# Side-chain changes in a minibinder against a DUF732 domain-containing protein

Target sequence, from a DUF732 domain-containing protein of Rhodococcus trifolii: MEFLQYLYPGATTFVQAVSEVFPFTTEDQAQSFVGYAIGLCAVEENAGAGVVESLRETTPVEFEKNYGLAITQDVANVVVDRYGSVCEEG

Starting binder sequence: EEEEEEEEEEEEEDISVTRLMIAAVRLFEKLLEKIKGFPPPERRRAIPKAKRMFENMMDMIMRVARILNQ

This is the structural model for those sequences.
Amino acid sequence: MEFLQYLYPGATTFVQAVSEVFPFTTEDQAQSFVGYAIGLCAVEENAGAGVVESLRETTPVEFEKNYGLAITQDVANVVVDRYGSVCEEG
Amino acid sequence: EEEEEEEEEEEEEDISVTRLMIAAVRLFEKLLEKIKGFPPPERRRAIPKAKRMFENMMDMIMRVARILNQ
């Protein structure tokens, strides 16, 4: 996760929040969560928060499809609730 | 001359998708610019990660396009 912290200092806070509901076993898993959160930032800015909210219910399916990680809706809810801390660039 | 379609609903969806594509390219450019300052072994590891993020953003844009079409 090292290089993403240079661009997104809030990524550490976000990863800590996700780690409370999803125990990471590799750094690639944490990077997947941060990458998804960055995507939500772009969606909010360019298509609106309502579109971000629409992604909430499909996040577990898309996460497994794109990253090979099975996450619960509870984990997905943390991602969609907390991604905002990643959106500020350093 | 403009080749853009004049379909009202598609115009809003196209604008949002276009903005997201531009944002993804800009993110990729920012990642590469930061990576230029890394030592060569770290740079070699970081470039595939930046590419993977770009690809995942493209997939998310496709999901957004589906949502906007409903």
């Amino acid at each position: 996760m090292e290089f993403l912290q240079y661009l997104y200092p809030g990524a550490t806070t976000f990863v800590q929040a996700v780690s409370e509901v999803f125990p990471f076993t590799t750094e690639d898993q944490a990077q997947s969560f941060v990458g998804y959160a960055i995507g939500l930032c772009a969606v909010e800015e360019n298509a609106g928060a309502g579109v971000v909210e629409s992604l909430r219910e499909t996040t577990p399916v898309e996460f497994e499809k794109n990253y090979g990680l099975a996450i619960t809706q509870d984990v997905a809810n943390v991602v969609v609730d907390r991604y905002g801390s990643v959106c500020e660039e350093g | 001359e403009e080749e853009e379609e004049e379909e009202e609903e598609e115009e809003e969806e196209d604008i949002s998708v276009t903005r997201l594509m531009i944002a993804a390219v800009r993110l990729f450019e920012k990642l590469l610019e930061k990576i230029k300052g890394f030592p060569p072994p770290e740079r070699r590891r970081a470039i595939p990660k930046a590419k993977r993020m770009f690809e995942n953003m493209m997939d998310m844009i496709m999901r957004v396009a589906r949502i906007l079409n409903q």

The site is mostly helical. The first helix of the 70-residue binder meets target Phe3, Leu7, Ala42 and Asn46. The second crosses target Gly35, Gly39 and Val43 and reaches a polar edge at Glu62 and Asn66.

All structures and binding outcomes described here come from computation, with none measured. Each trial modifies the best design so far, called the reference, and is compared with it.

## 1. Position 57

Changing methionine 57 to phenylalanine is predicted to improve binding. In the binder's second helix, the methionine only grazes target Gly39 and Ala42, whereas the ring rests against both. These small residues probably leave a shallow hollow that a flat side chain fills well. Phe57 is carried forward.

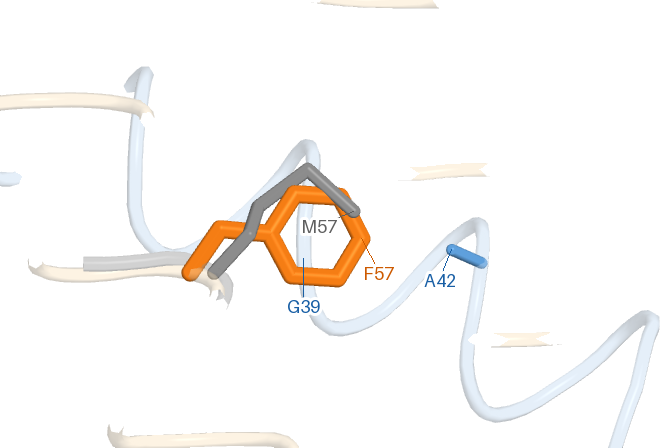
Methionine 57 to phenylalanine beside target Gly39 and Ala42, with the old side chain gray, the new one orange and target residues blue. These views use one predicted model apiece and draw its polar contacts as dashes; the discussion ignores those that don't recur across predictions.

## 2. Positions 30, 34 and 46

With lysine 30 changed to arginine, lysine 34 to glutamate and alanine 46 to leucine, predicted binding is improved. Leu46, in the second helix, lies against target Phe3, which alanine scarcely reached. In the first helix, position 34 shifts from target Tyr6 to Leu7, while position 30 still only brushes Leu7. Better burial of Phe3 is a plausible cause, though no change is isolated. All three are kept.

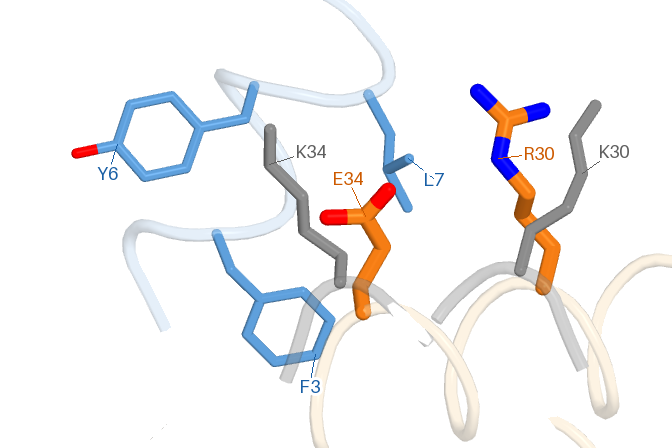
Lysine 34 to glutamate and lysine 30 to arginine, with target Phe3, Tyr6 and Leu7.

## 3. Positions 27 and 31

Changing leucine 27 and leucine 31 to methionine is computed to be favorable. Both lie in the first helix. Met27 keeps the contact with target Ile38, and Met31 adds target Leu7 to Phe3. Binder Glu34 also gains target Phe3 and Tyr6, and binder Arg30 forms a salt bridge with target Glu89. Flexible, unbranched chains may let this helix settle more closely. The pair joins the reference.

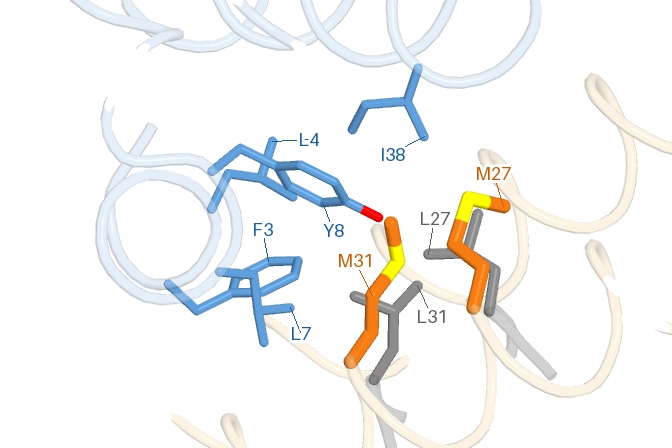
Leucine 31 and leucine 27 to methionine, with target Phe3, Leu7 and Ile38.

## 4. Positions 59 and 64

Changing aspartate 59 to glutamine and valine 64 to tyrosine is predicted to weaken binding greatly. The variant cannot be placed reliably on the target. In the reference's second helix, Asp59 skims target Asn66 and Val64 fits against target Val43 and Val51. Tyrosine may be too large for that nonpolar pocket, but the glutamine could also contribute. Neither is kept.

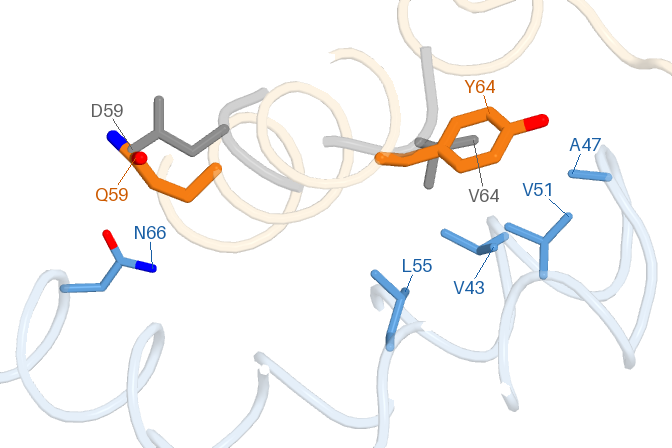
Valine 64 to tyrosine and aspartate 59 to glutamine, with target Val43, Val51 and Asn66.

## 5. Positions 48 and 53

After changing proline 48 to alanine and methionine 53 to isoleucine, the design is predicted to bind better. Ile53 retains target Leu4 and trades Gln31 for Gly35, while binder Lys49 leaves target Glu2 for Asp28. Position 48 makes no lasting target contact in either form, although removing a proline may steady the second helix. Either change could be responsible, and both are carried forward.

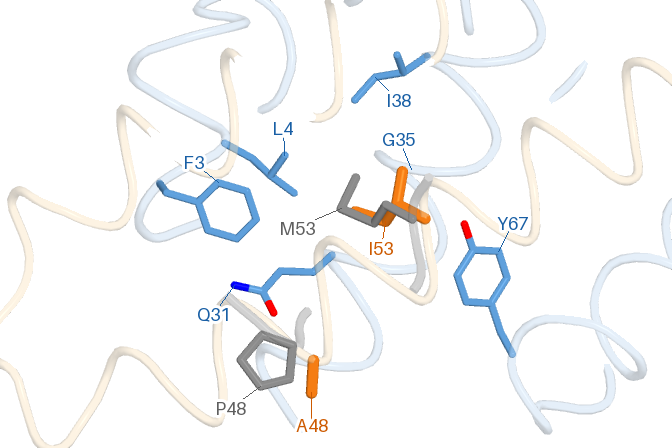
Methionine 53 to isoleucine and proline 48 to alanine, with target Leu4, Gln31 and Gly35.

## 6. Positions 19 and 45

Predicted binding is sharply reduced when arginine 19 and arginine 45 are changed to glutamate. Position 19, in the first helix, still meets target Asn46, but position 45, in the second, loses its salt bridge with target Glu2. The target is acidic, so these charge reversals probably add repulsion as well. The reference stands.

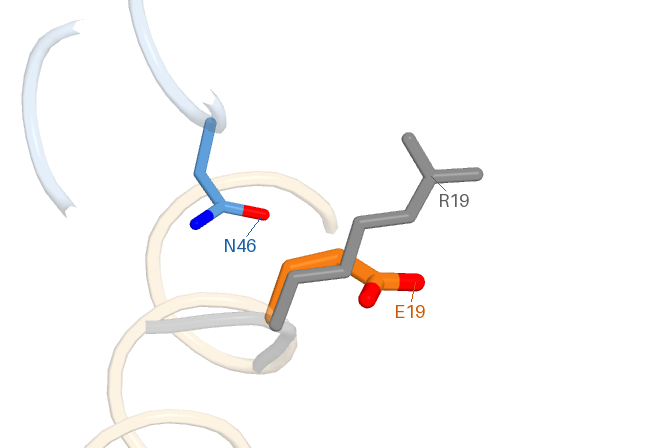
Arginine 19 to glutamate, with target Asn46.

## 7. Position 63

Changing arginine 63 to threonine is predicted to impair binding severely. From the second helix, the arginine hydrogen-bonds to target Tyr36, Thr58 and the Leu55 backbone, and lies along Leu55 and Glu62. Threonine touches Leu55 and hydrogen-bonds to Glu62, but appears too short to sustain the wider network. Arg63 stays.

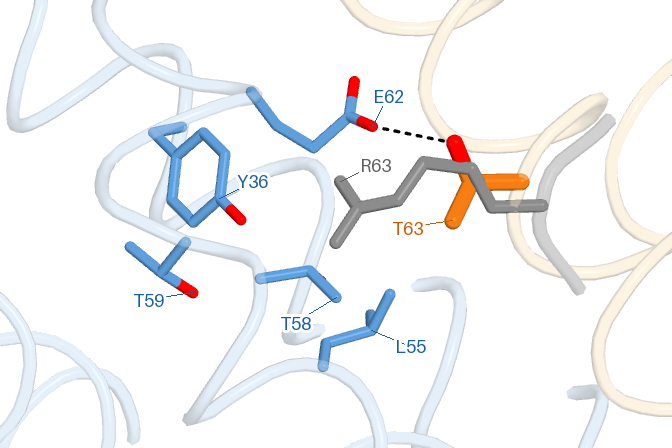
Arginine 63 to threonine, with target Tyr36, Leu55, Thr58 and Glu62.

## 8. Positions 34 and 60

Changing glutamate 34 to proline and methionine 60 to phenylalanine is computed to be highly unfavorable. No dependable bound arrangement emerges. In the reference, Glu34 covers target Phe3, Tyr6 and Leu7, and Met60 nestles among target Tyr36, Gly39, Leu40, Val43 and Leu55. Proline could distort the first helix, and a rigid ring could crowd the methionine's pocket. Both are discarded.

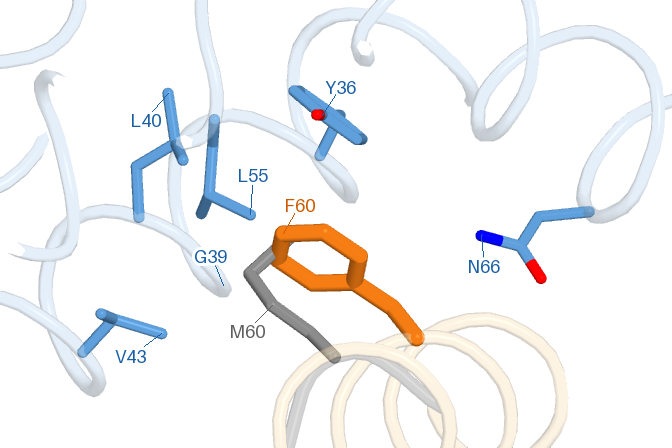
Methionine 60 to phenylalanine, with target Tyr36, Gly39, Leu40, Val43 and Leu55.

## 9. Position 53

The change of isoleucine 53 to leucine is predicted to weaken binding. Leucine keeps target Leu4 but loses Gly35, and binder Lys49 moves from target Asp28 and Ser32 toward Glu2 and Gln31. Because the two side chains are isomers, the difference probably lies in where they branch. Ile53 is retained.

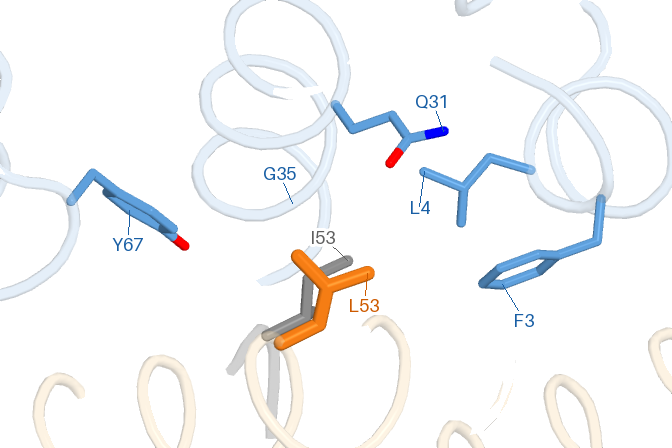
Isoleucine 53 to leucine, with target Leu4, Gln31 and Gly35.

## 10. Positions 34 and 56

With glutamate 34 changed to tyrosine and asparagine 56 to arginine, the design is predicted to bind much worse. Tyr34 loses target Leu7, and binder Ile35 and Phe38 lose target Phe3. In the second helix, Arg56 gives up the hydrogen bond to target Tyr67 for one to the Asn66 backbone. Either larger side chain may disturb the fit, and neither is adopted.

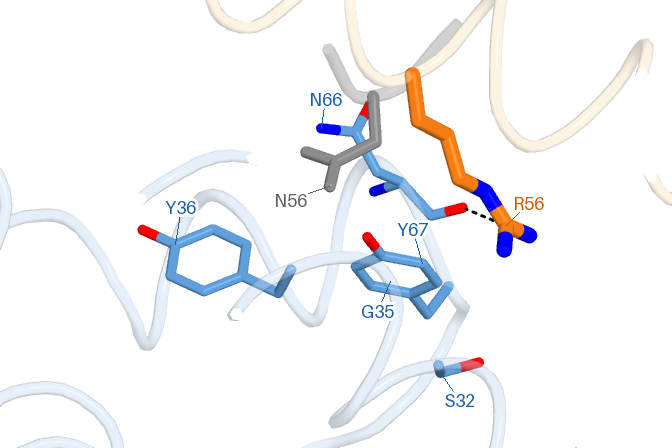
Asparagine 56 to arginine, with target Tyr36, Asn66 and Tyr67.

## 11. Positions 53 and 59

Changing isoleucine 53 to valine and aspartate 59 to lysine greatly reduces predicted binding. The shorter Val53 no longer holds target Leu4 or Gly35. Asp59, despite lying near target Glu62, forms a salt bridge with target Lys65 and a hydrogen bond with Asn66, whereas lysine merely leans on Asn66. Both losses may matter. The reference is unchanged.

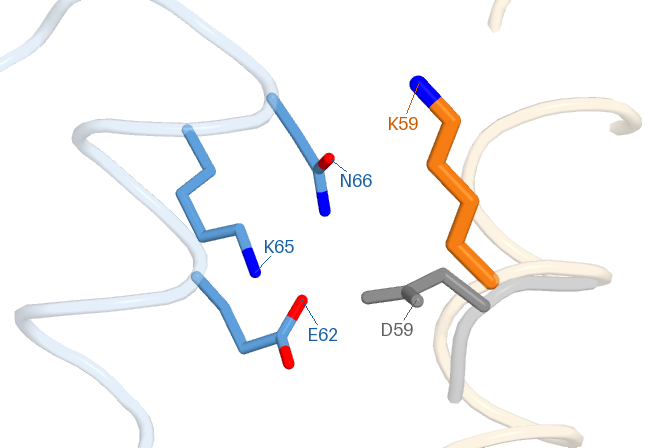
Aspartate 59 to lysine, with target Glu62, Lys65 and Asn66.

## 12. Positions 35, 49 and 56

Changing isoleucine 35 to valine, lysine 49 to histidine and asparagine 56 to leucine is computed to be strongly unfavorable. Val35 still touches target Phe3. His49 keeps only target Gln31, giving up the salt bridge to Asp28 and hydrogen bonds to Ser32 and the Asp28 backbone. Leu56 adds contact with target Tyr36 but cannot hydrogen-bond to Tyr67. The lost polar interactions are the likeliest cause. None of the changes is kept.

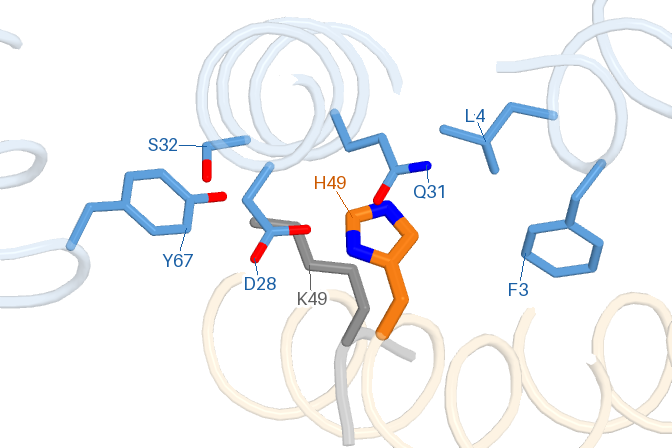
Lysine 49 to histidine, with target Asp28, Gln31 and Ser32.

## 13. Positions 34 and 35

Changing glutamate 34 to histidine and isoleucine 35 to alanine is predicted to strengthen binding. In the first helix, His34 still meets target Phe3, Tyr6 and Leu7, and Ala35 still meets Phe3, so the contacts alone do not explain the gain. A compact, largely neutral ring may suit this nonpolar patch better than a carboxylate. This design becomes the reference.

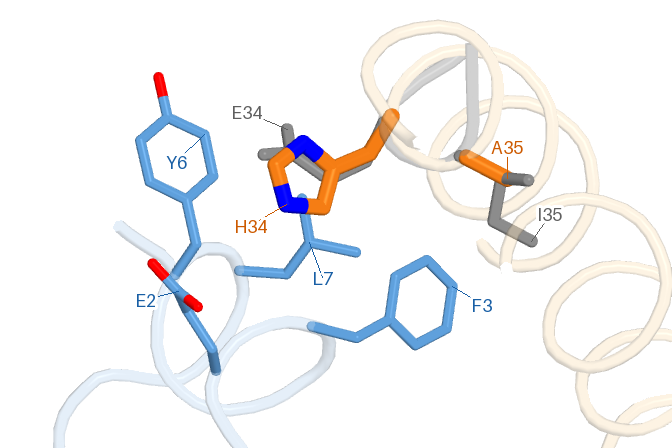
Glutamate 34 to histidine and isoleucine 35 to alanine, with target Phe3, Tyr6 and Leu7.

## 14. Position 49

Predicted binding is reduced on changing lysine 49 to leucine. Leucine, in the second helix, touches target Gln31 but cannot replace the lysine's polar bonds to Asp28 and Ser32. Binder Arg45 takes up a salt bridge with Asp28, apparently without making up the loss, and binder Arg30 parts from target Glu89. Lys49 stays.

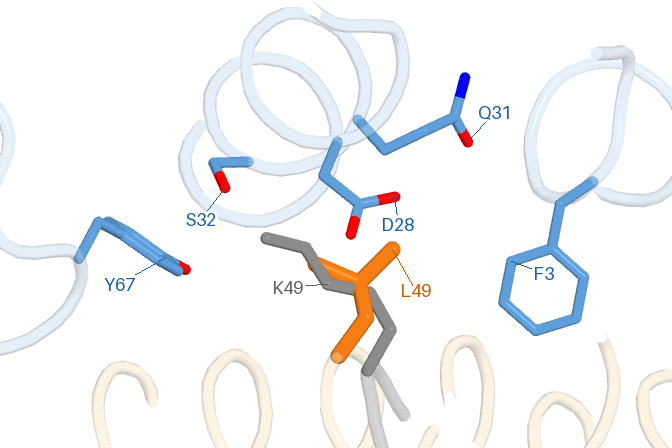
Lysine 49 to leucine, with target Asp28, Gln31 and Ser32.

## 15. Positions 37, 47 and 63

Changing glycine 37 to lysine, isoleucine 47 to threonine and arginine 63 to threonine is predicted to impair binding greatly. Positions 37 and 47 stay clear of the target. Thr63 engages only target Glu62, losing the hydrogen bonds to Tyr36, Thr58 and the Leu55 backbone. Trial 7 suggests that this change could account for the result by itself. All three are dropped.

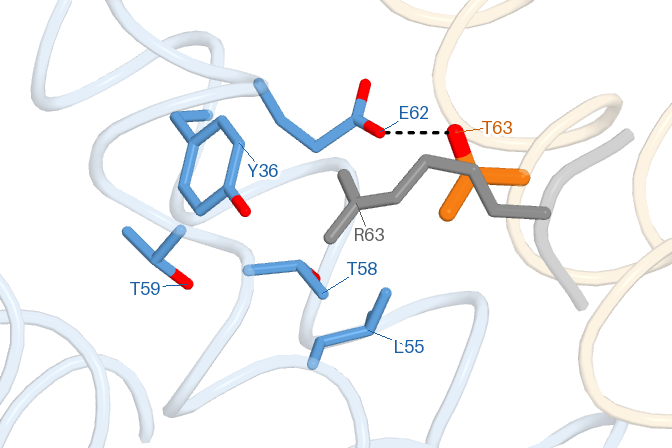
Arginine 63 to threonine, with target Tyr36, Leu55, Thr58 and Glu62.

## 16. Position 34

When histidine 34 is changed to glutamate, the design is predicted to bind worse. Glutamate keeps target Phe3 and Tyr6 but loses Leu7, and binder Ala35 loses Phe3. This single reversal supports a contribution from histidine in trial 13, while leaving that of alanine unresolved. His34 is retained.

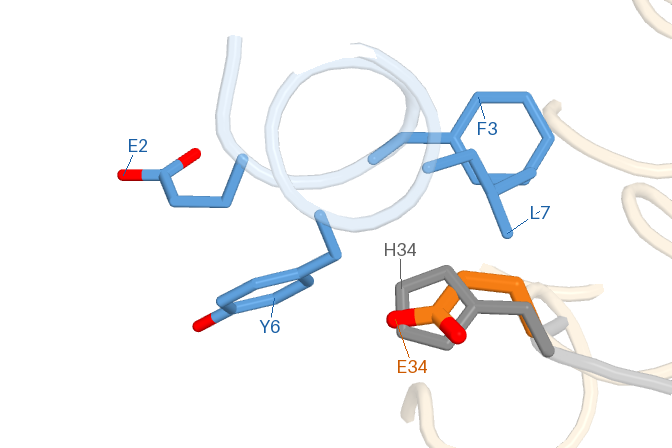
Histidine 34 to glutamate, with target Phe3, Tyr6 and Leu7.

## 17. Position 20

Changing leucine 20 to glutamine is predicted to weaken binding drastically, and the variant's position on the target becomes uncertain. In the first helix, Leu20 sits against target Ala42, Val43 and Asn46. A polar amide probably cannot replace this hydrophobic anchor. Leu20 stays.

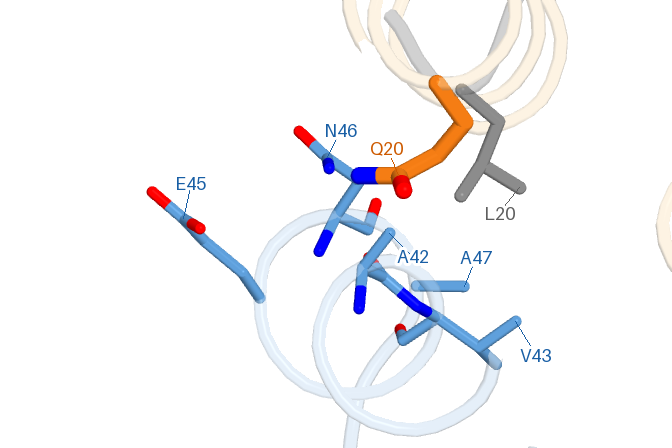
Leucine 20 to glutamine, with the variant laid onto the reference pose beside target Ala42, Val43 and Asn46.

## The best design and what the target favors

The design from trial 13 is the best overall. It is predicted to bind far better than the starting design, and its interface is modelled with confidence. It carries Met27, Arg30, Met31, His34, Ala35, Leu46, Ala48, Ile53 and Phe57.

Final binder sequence: EEEEEEEEEEEEEDISVTRLMIAAVRMFERMLEHAKGFPPPERRRLIAKAKRIFENFMDMIMRVARILNQ

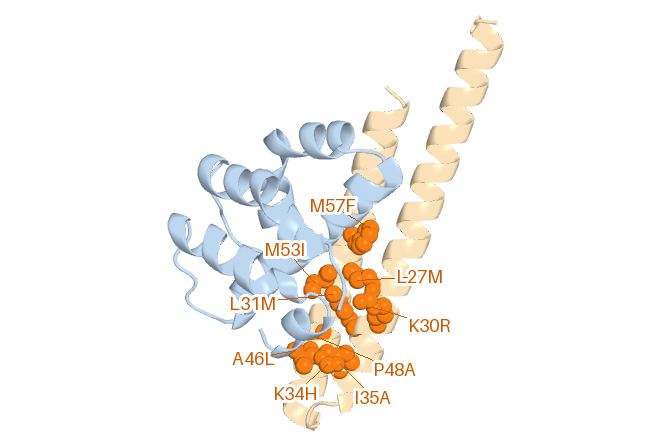
The final complex, with the target pale blue, the binder pale orange and side chains that differ from the start as orange spheres.

The predictions favor a closely fitted nonpolar center. Single changes support binder Leu20 against target Ala42 and Val43, a phenylalanine at 57 over target Gly39 and Ala42, and isoleucine rather than leucine at 53 near target Gly35. Binder Met60 and Val64 fill the surface around target Val43, though bulkier replacements were tried only alongside other changes. At the target's Phe3, Tyr6 and Leu7 patch, binder His34 is preferred to glutamate, with Met31 and Leu46 adding nonpolar cover.

At the edges, the predictions favor long, basic side chains: binder Arg63 reaching target Tyr36, Thr58 and the Leu55 backbone, and binder Lys49 reaching target Asp28 and Ser32. Evidence from combined changes also supports binder Asn56 beside target Tyr67 and binder Asp59 beside target Lys65 and Asn66.

The predictions argue against a polar residue at binder position 20, a short one at 63 and a nonpolar one at 49. Less certainly, they disfavor aromatic rings at 60 and 64, proline or tyrosine at 34, and glutamates in place of the arginines at 19 and 45.